# Side-chain chemistry at a nanobody interface with a UPF0149 family protein

The site on this UPF0149 family protein from Pseudoalteromonas posed a mixed chemical problem. Its helices and loops placed leucine, methionine and proline beside acidic side chains and exposed backbone, so a binder had to cover nonpolar surface without stranding polar groups away from water.

Target sequence: MSPTKIRNNVIKLSELSTKQPNYYFIQGYLMGLGALPQMLPPSEWQPDLFGDINLQKESELKYLESLMALYNQSMDKVIQNELKMPAKCSLSKQDYRDSLKPNMPLPSYCKGVLQALKNINKRMLDAGQSRLLIT

Starting nanobody (VHH): QVQLQESGGGLVQPGGSLRLSCAASGFTFNILAMRWYRQAPGEEREFVAFILSINGRTNYADSVKGRFTISRDNGKNTLYLQMNSLKPEDTAVYFCVAFSWGQGDSWGQGTQVTVSS

A model of the two together, with the target as the first chain:
């Protein structure tokens, strides 16, 4: 499945959801899930990212497939230590303050990462699991 | 890995009812959606219904809408298809399909439904 098709399908999935996160928020969120060495099941992160998802026809299940393809790509990047932000999240030398406005790629990506880390921390504490020593 | 086993198929007269069951086992907590498909002799597989695991939302093919009901039990390890007002054109092998994260689609073996006078 092409990168453009994955992105377009994930955007369409977001449009069918109550939270409607933008694509860069989604990318950041999925990369942030990589901070946990043990994978969270989709039922533990999809509602946090999207809220309620209203798929109305069978052909729209491909949007979930594309989301999981993007998830797998994000986990592969974490494993290979390829932690670069998307190119569109770069600061412009001519107008970097515009690049930091809400809903722009970089702030959205960073908010996505932070939301995923908040979810991970909540799930780990609720499960009573010992945390790895990180500090 | 998800394993699926359908049951409840059989021979029924037009206007009759059947309830299909699909028992899911193995690695089931990653199931994102469950579906019923059917395949009549000489035809391609046809979508019948789906149910989302996350919120229980359902959808149906136009040909079965109002006659068939997809559901899951409280444990969500068994999928059902209640088929009412059956017609000869509903005759097919019915497949349970689980869409699982990391595995894609897992298909059952199918159960035969025959609607005949």
């Amino acid at each position: 499945m092409s990168p453009t098709k994955i992105r377009n399908n994930v955007i369409k999935l977001s449009e069918l959801s109550t939270k409607q996160p933008n694509y860069y928020f989604i990318q950041g969120y999925l990369m942030g899930l990589g901070a946990l060495p043990q994978m969270l099941p989709p039922s533990e992160w999809q509602p946090d990212l999207f809220g309620d998802i209203n798929l109305q026809k069978e052909s729209e299940l491909k949007y979930l497939e594309s989301l999981m393809a993007l998830y797998n790509q994000s986990m592969d990047k974490v494993i290979q230590n390829e932690l670069k932000m998307p190119a569109k999240c770069s600061l412009s030398k001519q107008d970097y303050r515009d690049s930091l406005k809400p809903n722009m790629p970089l702030p959205s990506y960073c908010k996505g990462v932070l939301q995923a880390l908040k979810n991970i921390n909540k799930r780990m504490l609720d499960a009573g699991q010992s945390r790895l020593l990180i500090t | 890995q998800v394993q699926l086993q359908e049951s409840g198929g059989g021979l029924v007269q037009p206007g009759g009812s059947l309830r299909l069951s699909c028992a899911a086992s193995g690695f089931t907590f990653n199931i994102l959606a469950m579906r019923w498909y059917r395949q009549a002799p000489g035809e391609e597989r046809e979508f019948v219904a789906f149910i989302l695991s996350i919120n229980g939302r359902t959808n149906y093919a136009d040909s079965v809408k109002g006659r068939f009901t997809i559901s899951r039990d409280n444990g969500k390890n068994t999928l059902y298809l209640q088929m009412n007002s059956l017609k000869p054109e509903d005759t097919a092998v019915y497949f349970c399909v689980a869409f699982s994260w990391g595995q894609g689609d897992s298909w059952g073996q199918g159960t035969q439904v025959t609607v005949s006078s």

All structures were predicted, and binding outcomes were computed from them rather than measured. Numbering ran sequentially along each chain, without an antibody scheme. Residues belong to the binder unless assigned to the target.

## 1. N55R and F99W

In CDR2, N55 hydrogen-bonded to target D52 and the target I53 backbone, while F99 in CDR3 lay against target L64 and E65. The mutant's predicted classification was strongly affinity-reducing relative to the start. No reliable pose emerged, but both larger side chains may have fitted poorly.

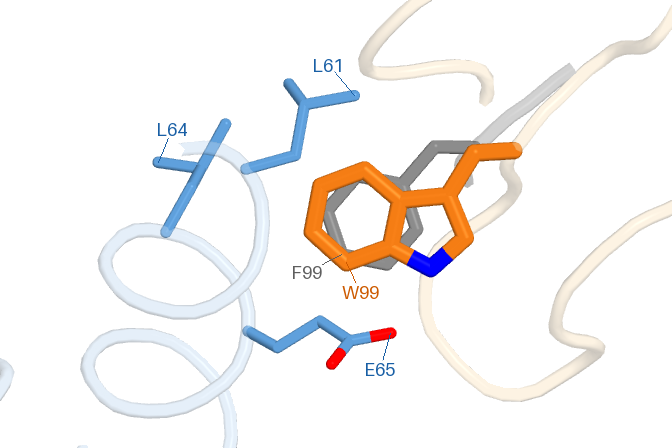
F99W is shown near target L61, L64 and E65, with the old side chain gray, the new one orange and target residues blue. These views use one predicted model apiece and draw its polar contacts as dashes; the text counts only contacts that most of the models share.

## 2. F50D and F99N

F50 in CDR2 covered target L55, K57 and E58, and F99 met target L64 and E65. Per the model, these replacements probably impaired recognition severely. New contacts could not be assigned. Exchanging both rings for small polar groups plausibly sacrificed nonpolar packing, and D50 may have repelled target E58.

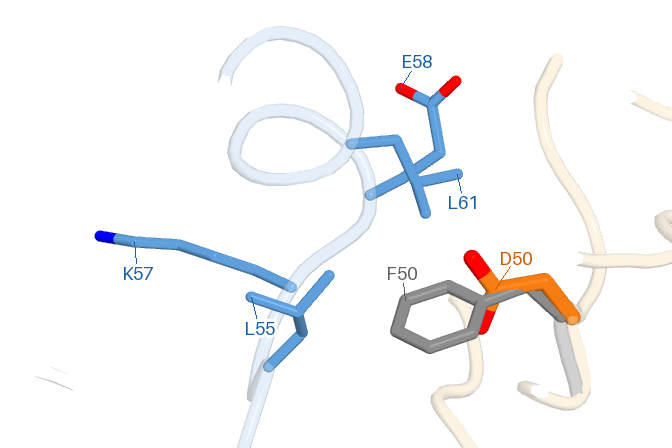
F50D is overlaid on the earlier pose beside target L55, K57, E58 and L61.

## 3. F29L, L32F and L52R

In CDR1, F29 and L32 rested on target P41 and P42, respectively, while L52 in CDR2 touched target L55. The predicted consequence was greatly weakened binding. The geometry remained uncertain. Placing arginine's charge against a leucine was a possible cause, although the CDR1 replacements could have contributed.

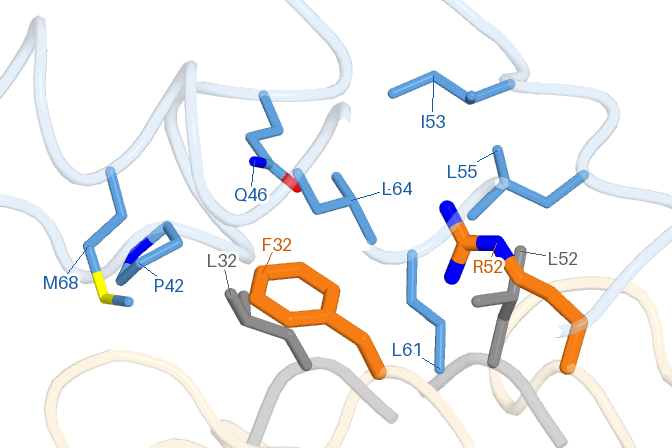
L32F and L52R are shown with target residues including P42, L55, L64 and M68.

## 4. L52F and F99W

L52 contacted target L55, and F99 contacted the target helix at L64 and E65. Following these replacements, the modelled complex was far less stable. It lacked a dependable pose, but since both side chains stayed hydrophobic, excess bulk or unsuitable shape seemed the likelier problem.

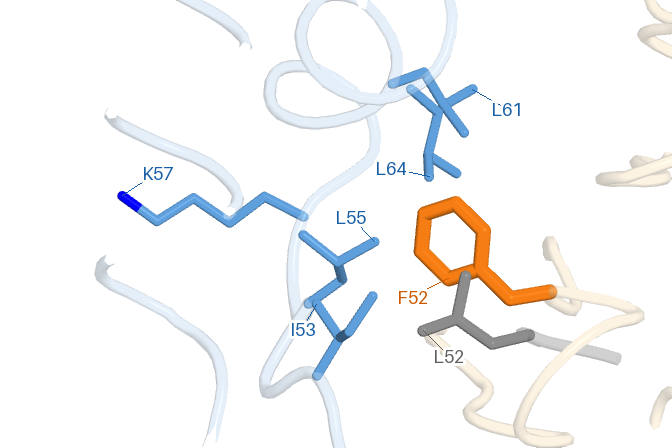
L52F is shown among target I53, L55, K57, L61 and L64.

## 5. R57L and N59T

In CDR2, R57 formed a salt bridge with target D52 and a hydrogen bond with target N54, while N59 bonded to the target Q56 backbone. The mutant was classified as affinity-reducing in the prediction. Its contacts were unresolved. Leucine could not reproduce arginine's polar interactions, and threonine may have been too short to reach the loop.

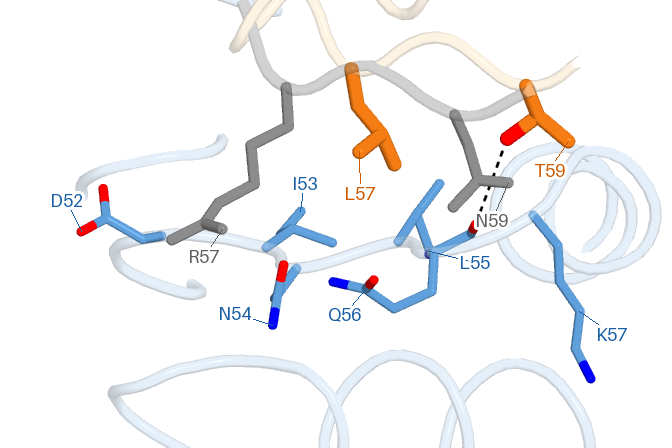
R57L and N59T are shown along the target loop from D52 to K57.

## 6. A33S and F50L

A33 in CDR1 only grazed target L61, whereas F50 lay across target L55, K57 and E58. According to the model, the pair probably impaired recognition greatly. No trustworthy pose was obtained. Leucine may have been an inadequate substitute for the broad ring, though serine's added polarity could also have mattered.

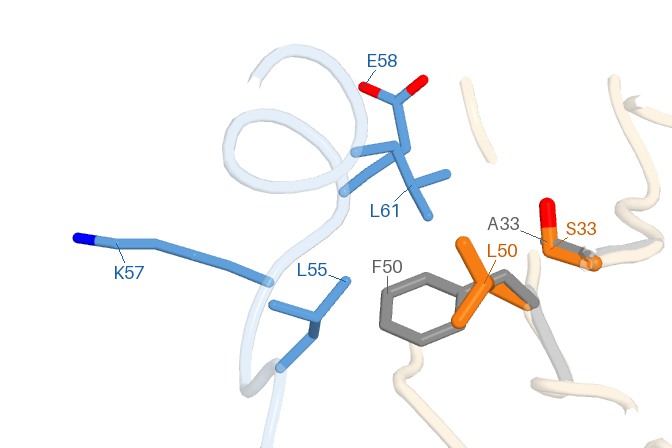
F50L and A33S are overlaid on the earlier pose near target L55, K57, E58 and L61.

## 7. L52M and N59R

L52 touched target L55, and N59 lay against target Q56 and bonded to its backbone. The computed consequence was strengthened binding, and this mutant replaced the start as the running best.

M52 kept the contact with target L55. R59 retained the interactions with target Q56 and added hydrogen bonds to target N54 and the target L55 backbone. Elsewhere, I54 lost contact with target P47, and R57 lost its hydrogen bond to target N54. Arginine's reach and multiple donors plausibly outweighed these losses, although its effect was not separated from methionine's.

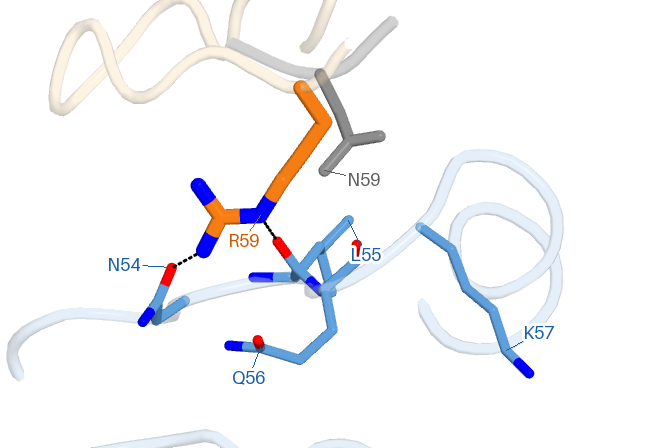
N59R is shown beside target N54, L55, Q56 and K57.

## 8. F50N and F99H

F50 sat against target L55, K57 and E58, and F99 against target L64 and E65. Following the replacements, the complex was predicted to be much less stable than with the running best. The binder could not be placed reliably. Both new side chains were more polar and presumably covered the target leucines less well.

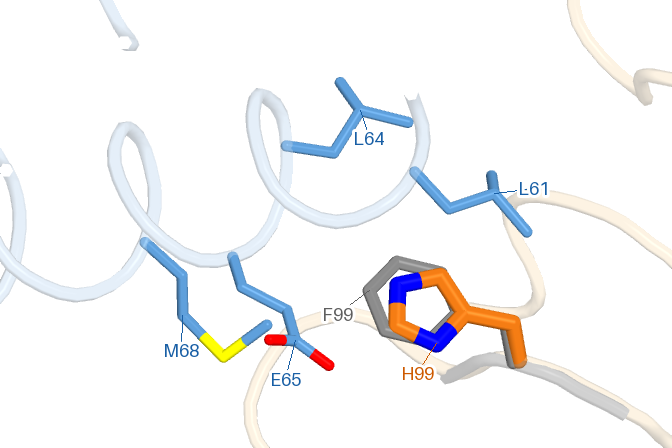
F99H is overlaid on the earlier pose near target L61, L64, E65 and M68.

## 9. F99Y and G102R

In CDR3, F99 met target L64 and E65, while G102 merely brushed target M68. Per the model, these replacements probably caused a large loss of recognition. Without a credible pose, the cause remained open: tyrosine's hydroxyl may have lacked a partner, or replacing glycine may have crowded or reshaped the loop.

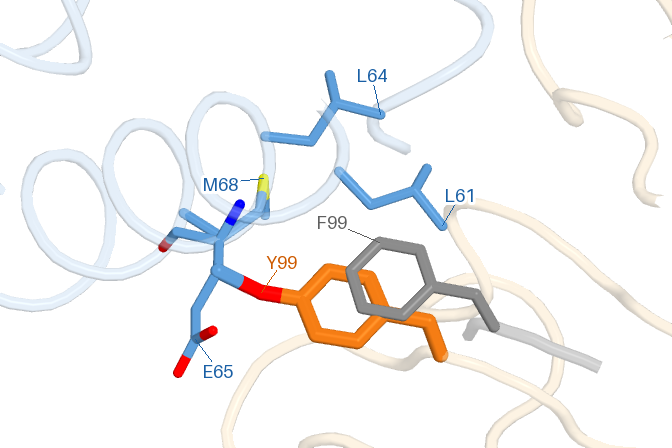
F99Y is shown with target L61, L64, E65 and M68.

## 10. F29M, I54V and F99M

In the running best, F29 had no consistent target contact, I54 in CDR2 touched target S43 and Q46, and F99 touched target L64 and E65. The predicted consequence was stronger binding, and all three replacements were carried forward.

M29 reached target P41, V54 met target S43 and P47, and M99 contacted target L61, L64 and E65. Packing also appeared between L32 and target M68, F50 and target L61, and M52 and target L64. Meanwhile, R35 lost packing against target E58, as did W101 against target W45 and L67. Flexible methionines and a smaller valine may have let the surfaces settle together, but no single replacement could be credited.

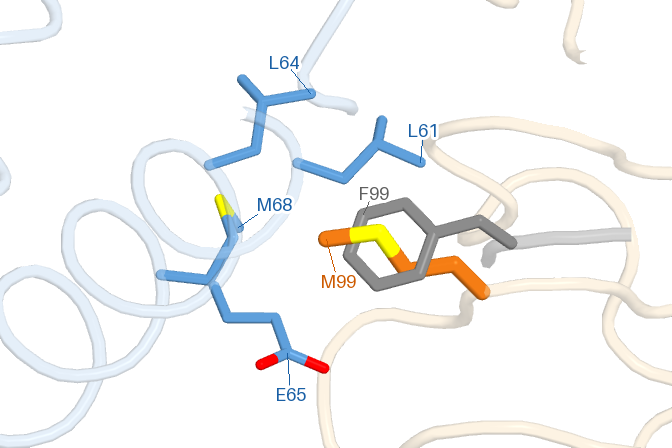
F99M is shown beside target L61, L64, E65 and M68.

## 11. L32Y and W101Q

L32 contacted target P42, L64 and M68, while W101 in CDR3 lay against target M39, M68 and Y71. Following these replacements, the modelled complex was more stable, and the mutant became the running best.

Y32 kept leucine's partners. Q101 kept tryptophan's, added contacts with target P42 and W45, and hydrogen-bonded to target W45 and the target L40 backbone. F50 gained contact with target L55, while M99 lost target L64. Glutamine apparently satisfied polar groups within an otherwise nonpolar patch, although tyrosine may have shared in the gain.

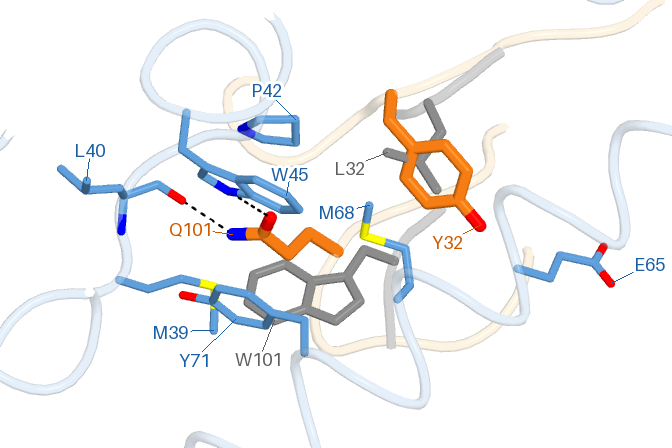
W101Q and L32Y are shown with target residues including L40, P42, W45, M68 and Y71.

## 12. N55G and R59D

N55 hydrogen-bonded to target D52 and the target I53 backbone, and R59 to target N54 and the target L55 backbone. The computed classification was strongly affinity-reducing. No clear binding arrangement was found. Neither glycine nor aspartate offered a side-chain donor, which probably left this target loop poorly matched.

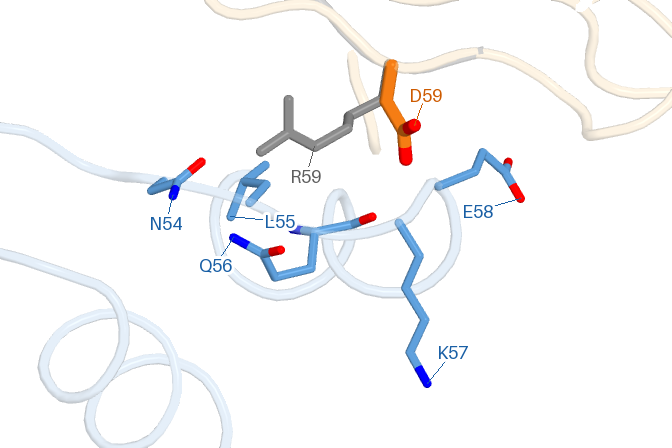
R59D is overlaid on the earlier pose along target N54 to E58.

## 13. V54Y and Q101L

V54 touched target P42, S43 and P47. Q101 sat among target M39, P42, M68 and Y71, bonding to target W45 and the target L40 backbone. The model indicated that the pair probably impaired recognition severely.

Y54 contacted target S43, Q46, P47 and I53 and gained hydrogen bonds to the backbone of target G51 and I53. L101 kept most of the packing but lost target W45 and glutamine's hydrogen bonds. That loss may have outweighed tyrosine's gains, although the larger ring could have carried a cost that the contacts did not reveal.

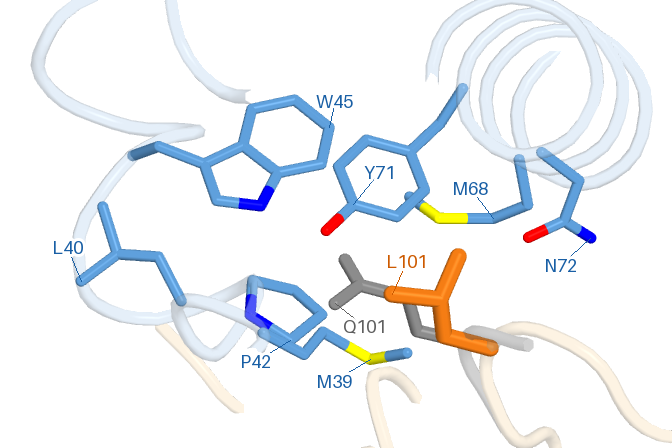
Q101L is shown among target residues including M39, L40, W45, M68 and Y71.

## 14. Y32S and N55D

Y32 covered target P42, L64 and M68, and N55 bonded to target D52 and the target I53 backbone. The expected consequence was much weaker binding. The new contacts were uncertain, but serine was probably too small to span the patch, and aspartate may have repelled target D52.

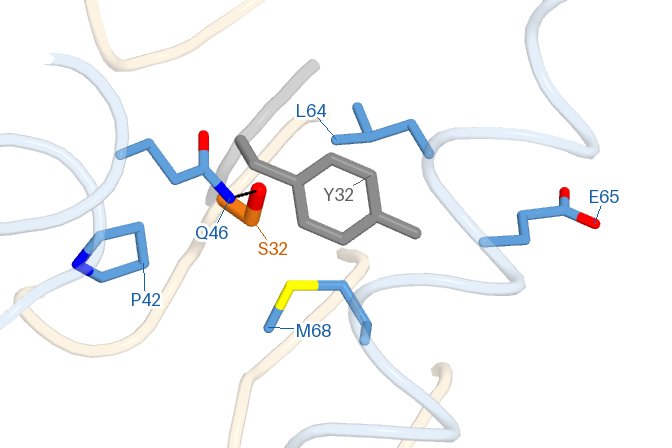
Y32S is shown near target P42, Q46, L64, E65 and M68.

## 15. F50L and R59D

F50 rested on target L55, K57, E58 and L61, while R59 engaged target N54, L55 and Q56. Following these replacements, the predicted complex was far less stable. No pose was dependable. Reduced packing and the loss of arginine's donors were both plausible causes.

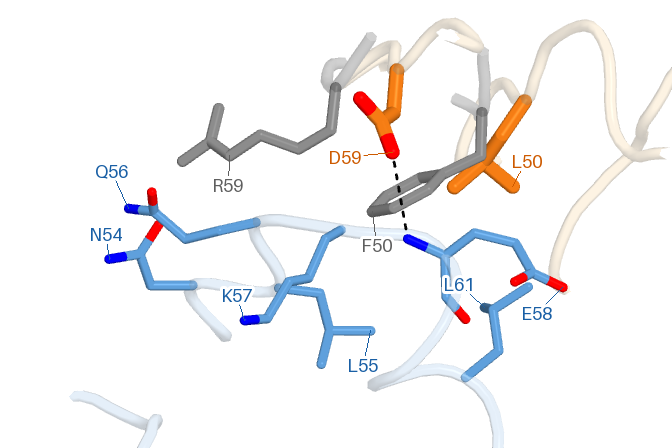
R59D and F50L are shown with target N54 to E58 and L61.

## The final design and the target's preferences

Mutant 11 was the best design overall, carrying F29M, L32Y, L52M, I54V, N59R, F99M and W101Q. It was predicted to bind far better than the start, with moderate confidence in the modelled interface.

Final sequence: QVQLQESGGGLVQPGGSLRLSCAASGFTMNIYAMRWYRQAPGEEREFVAFIMSVNGRTRYADSVKGRFTISRDNGKNTLYLQMNSLKPEDTAVYFCVAMSQGQGDSWGQGTQVTVSS

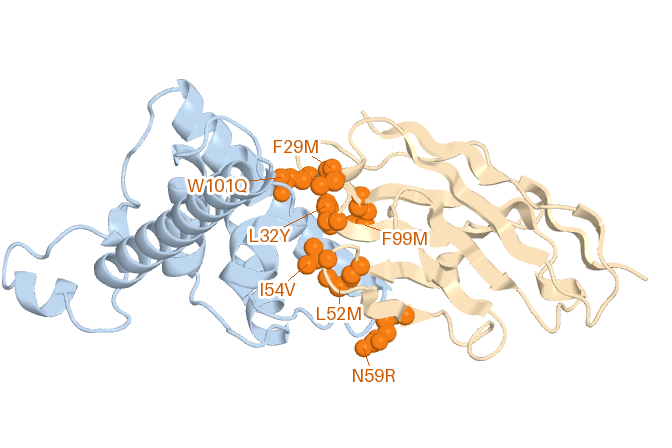
The final complex is shown with the target pale blue, the binder pale orange and the side chains that differ from the start as orange spheres.

Along the target loop from D52 to Q56, the predictions favored hydrogen-bond donors: N55, R57 and R59. Over the target's nonpolar surface, they favored rings at F50 and Y32, flexible methionines at 29, 52 and 99, and compact V54. Near target L40 and W45, they favored Q101, which combined packing with hydrogen bonding. Framework Y37 and F47 contacted target E58, and R35 in CDR1 contacted target L61, but these were never varied. Neither was D105, whose charge lay close to that of target E65.

The predictions disfavored designs that placed aspartate at 50, 55 or 59, removed the ring at 50, stripped donors from CDR2, or put a larger or more polar residue than phenylalanine at 99. Because every mutant combined replacements, these preferences remained inferences. Overall, the predictions favored hydrophobic side chains of fitting shape, with polar groups placed where the target offered a partner.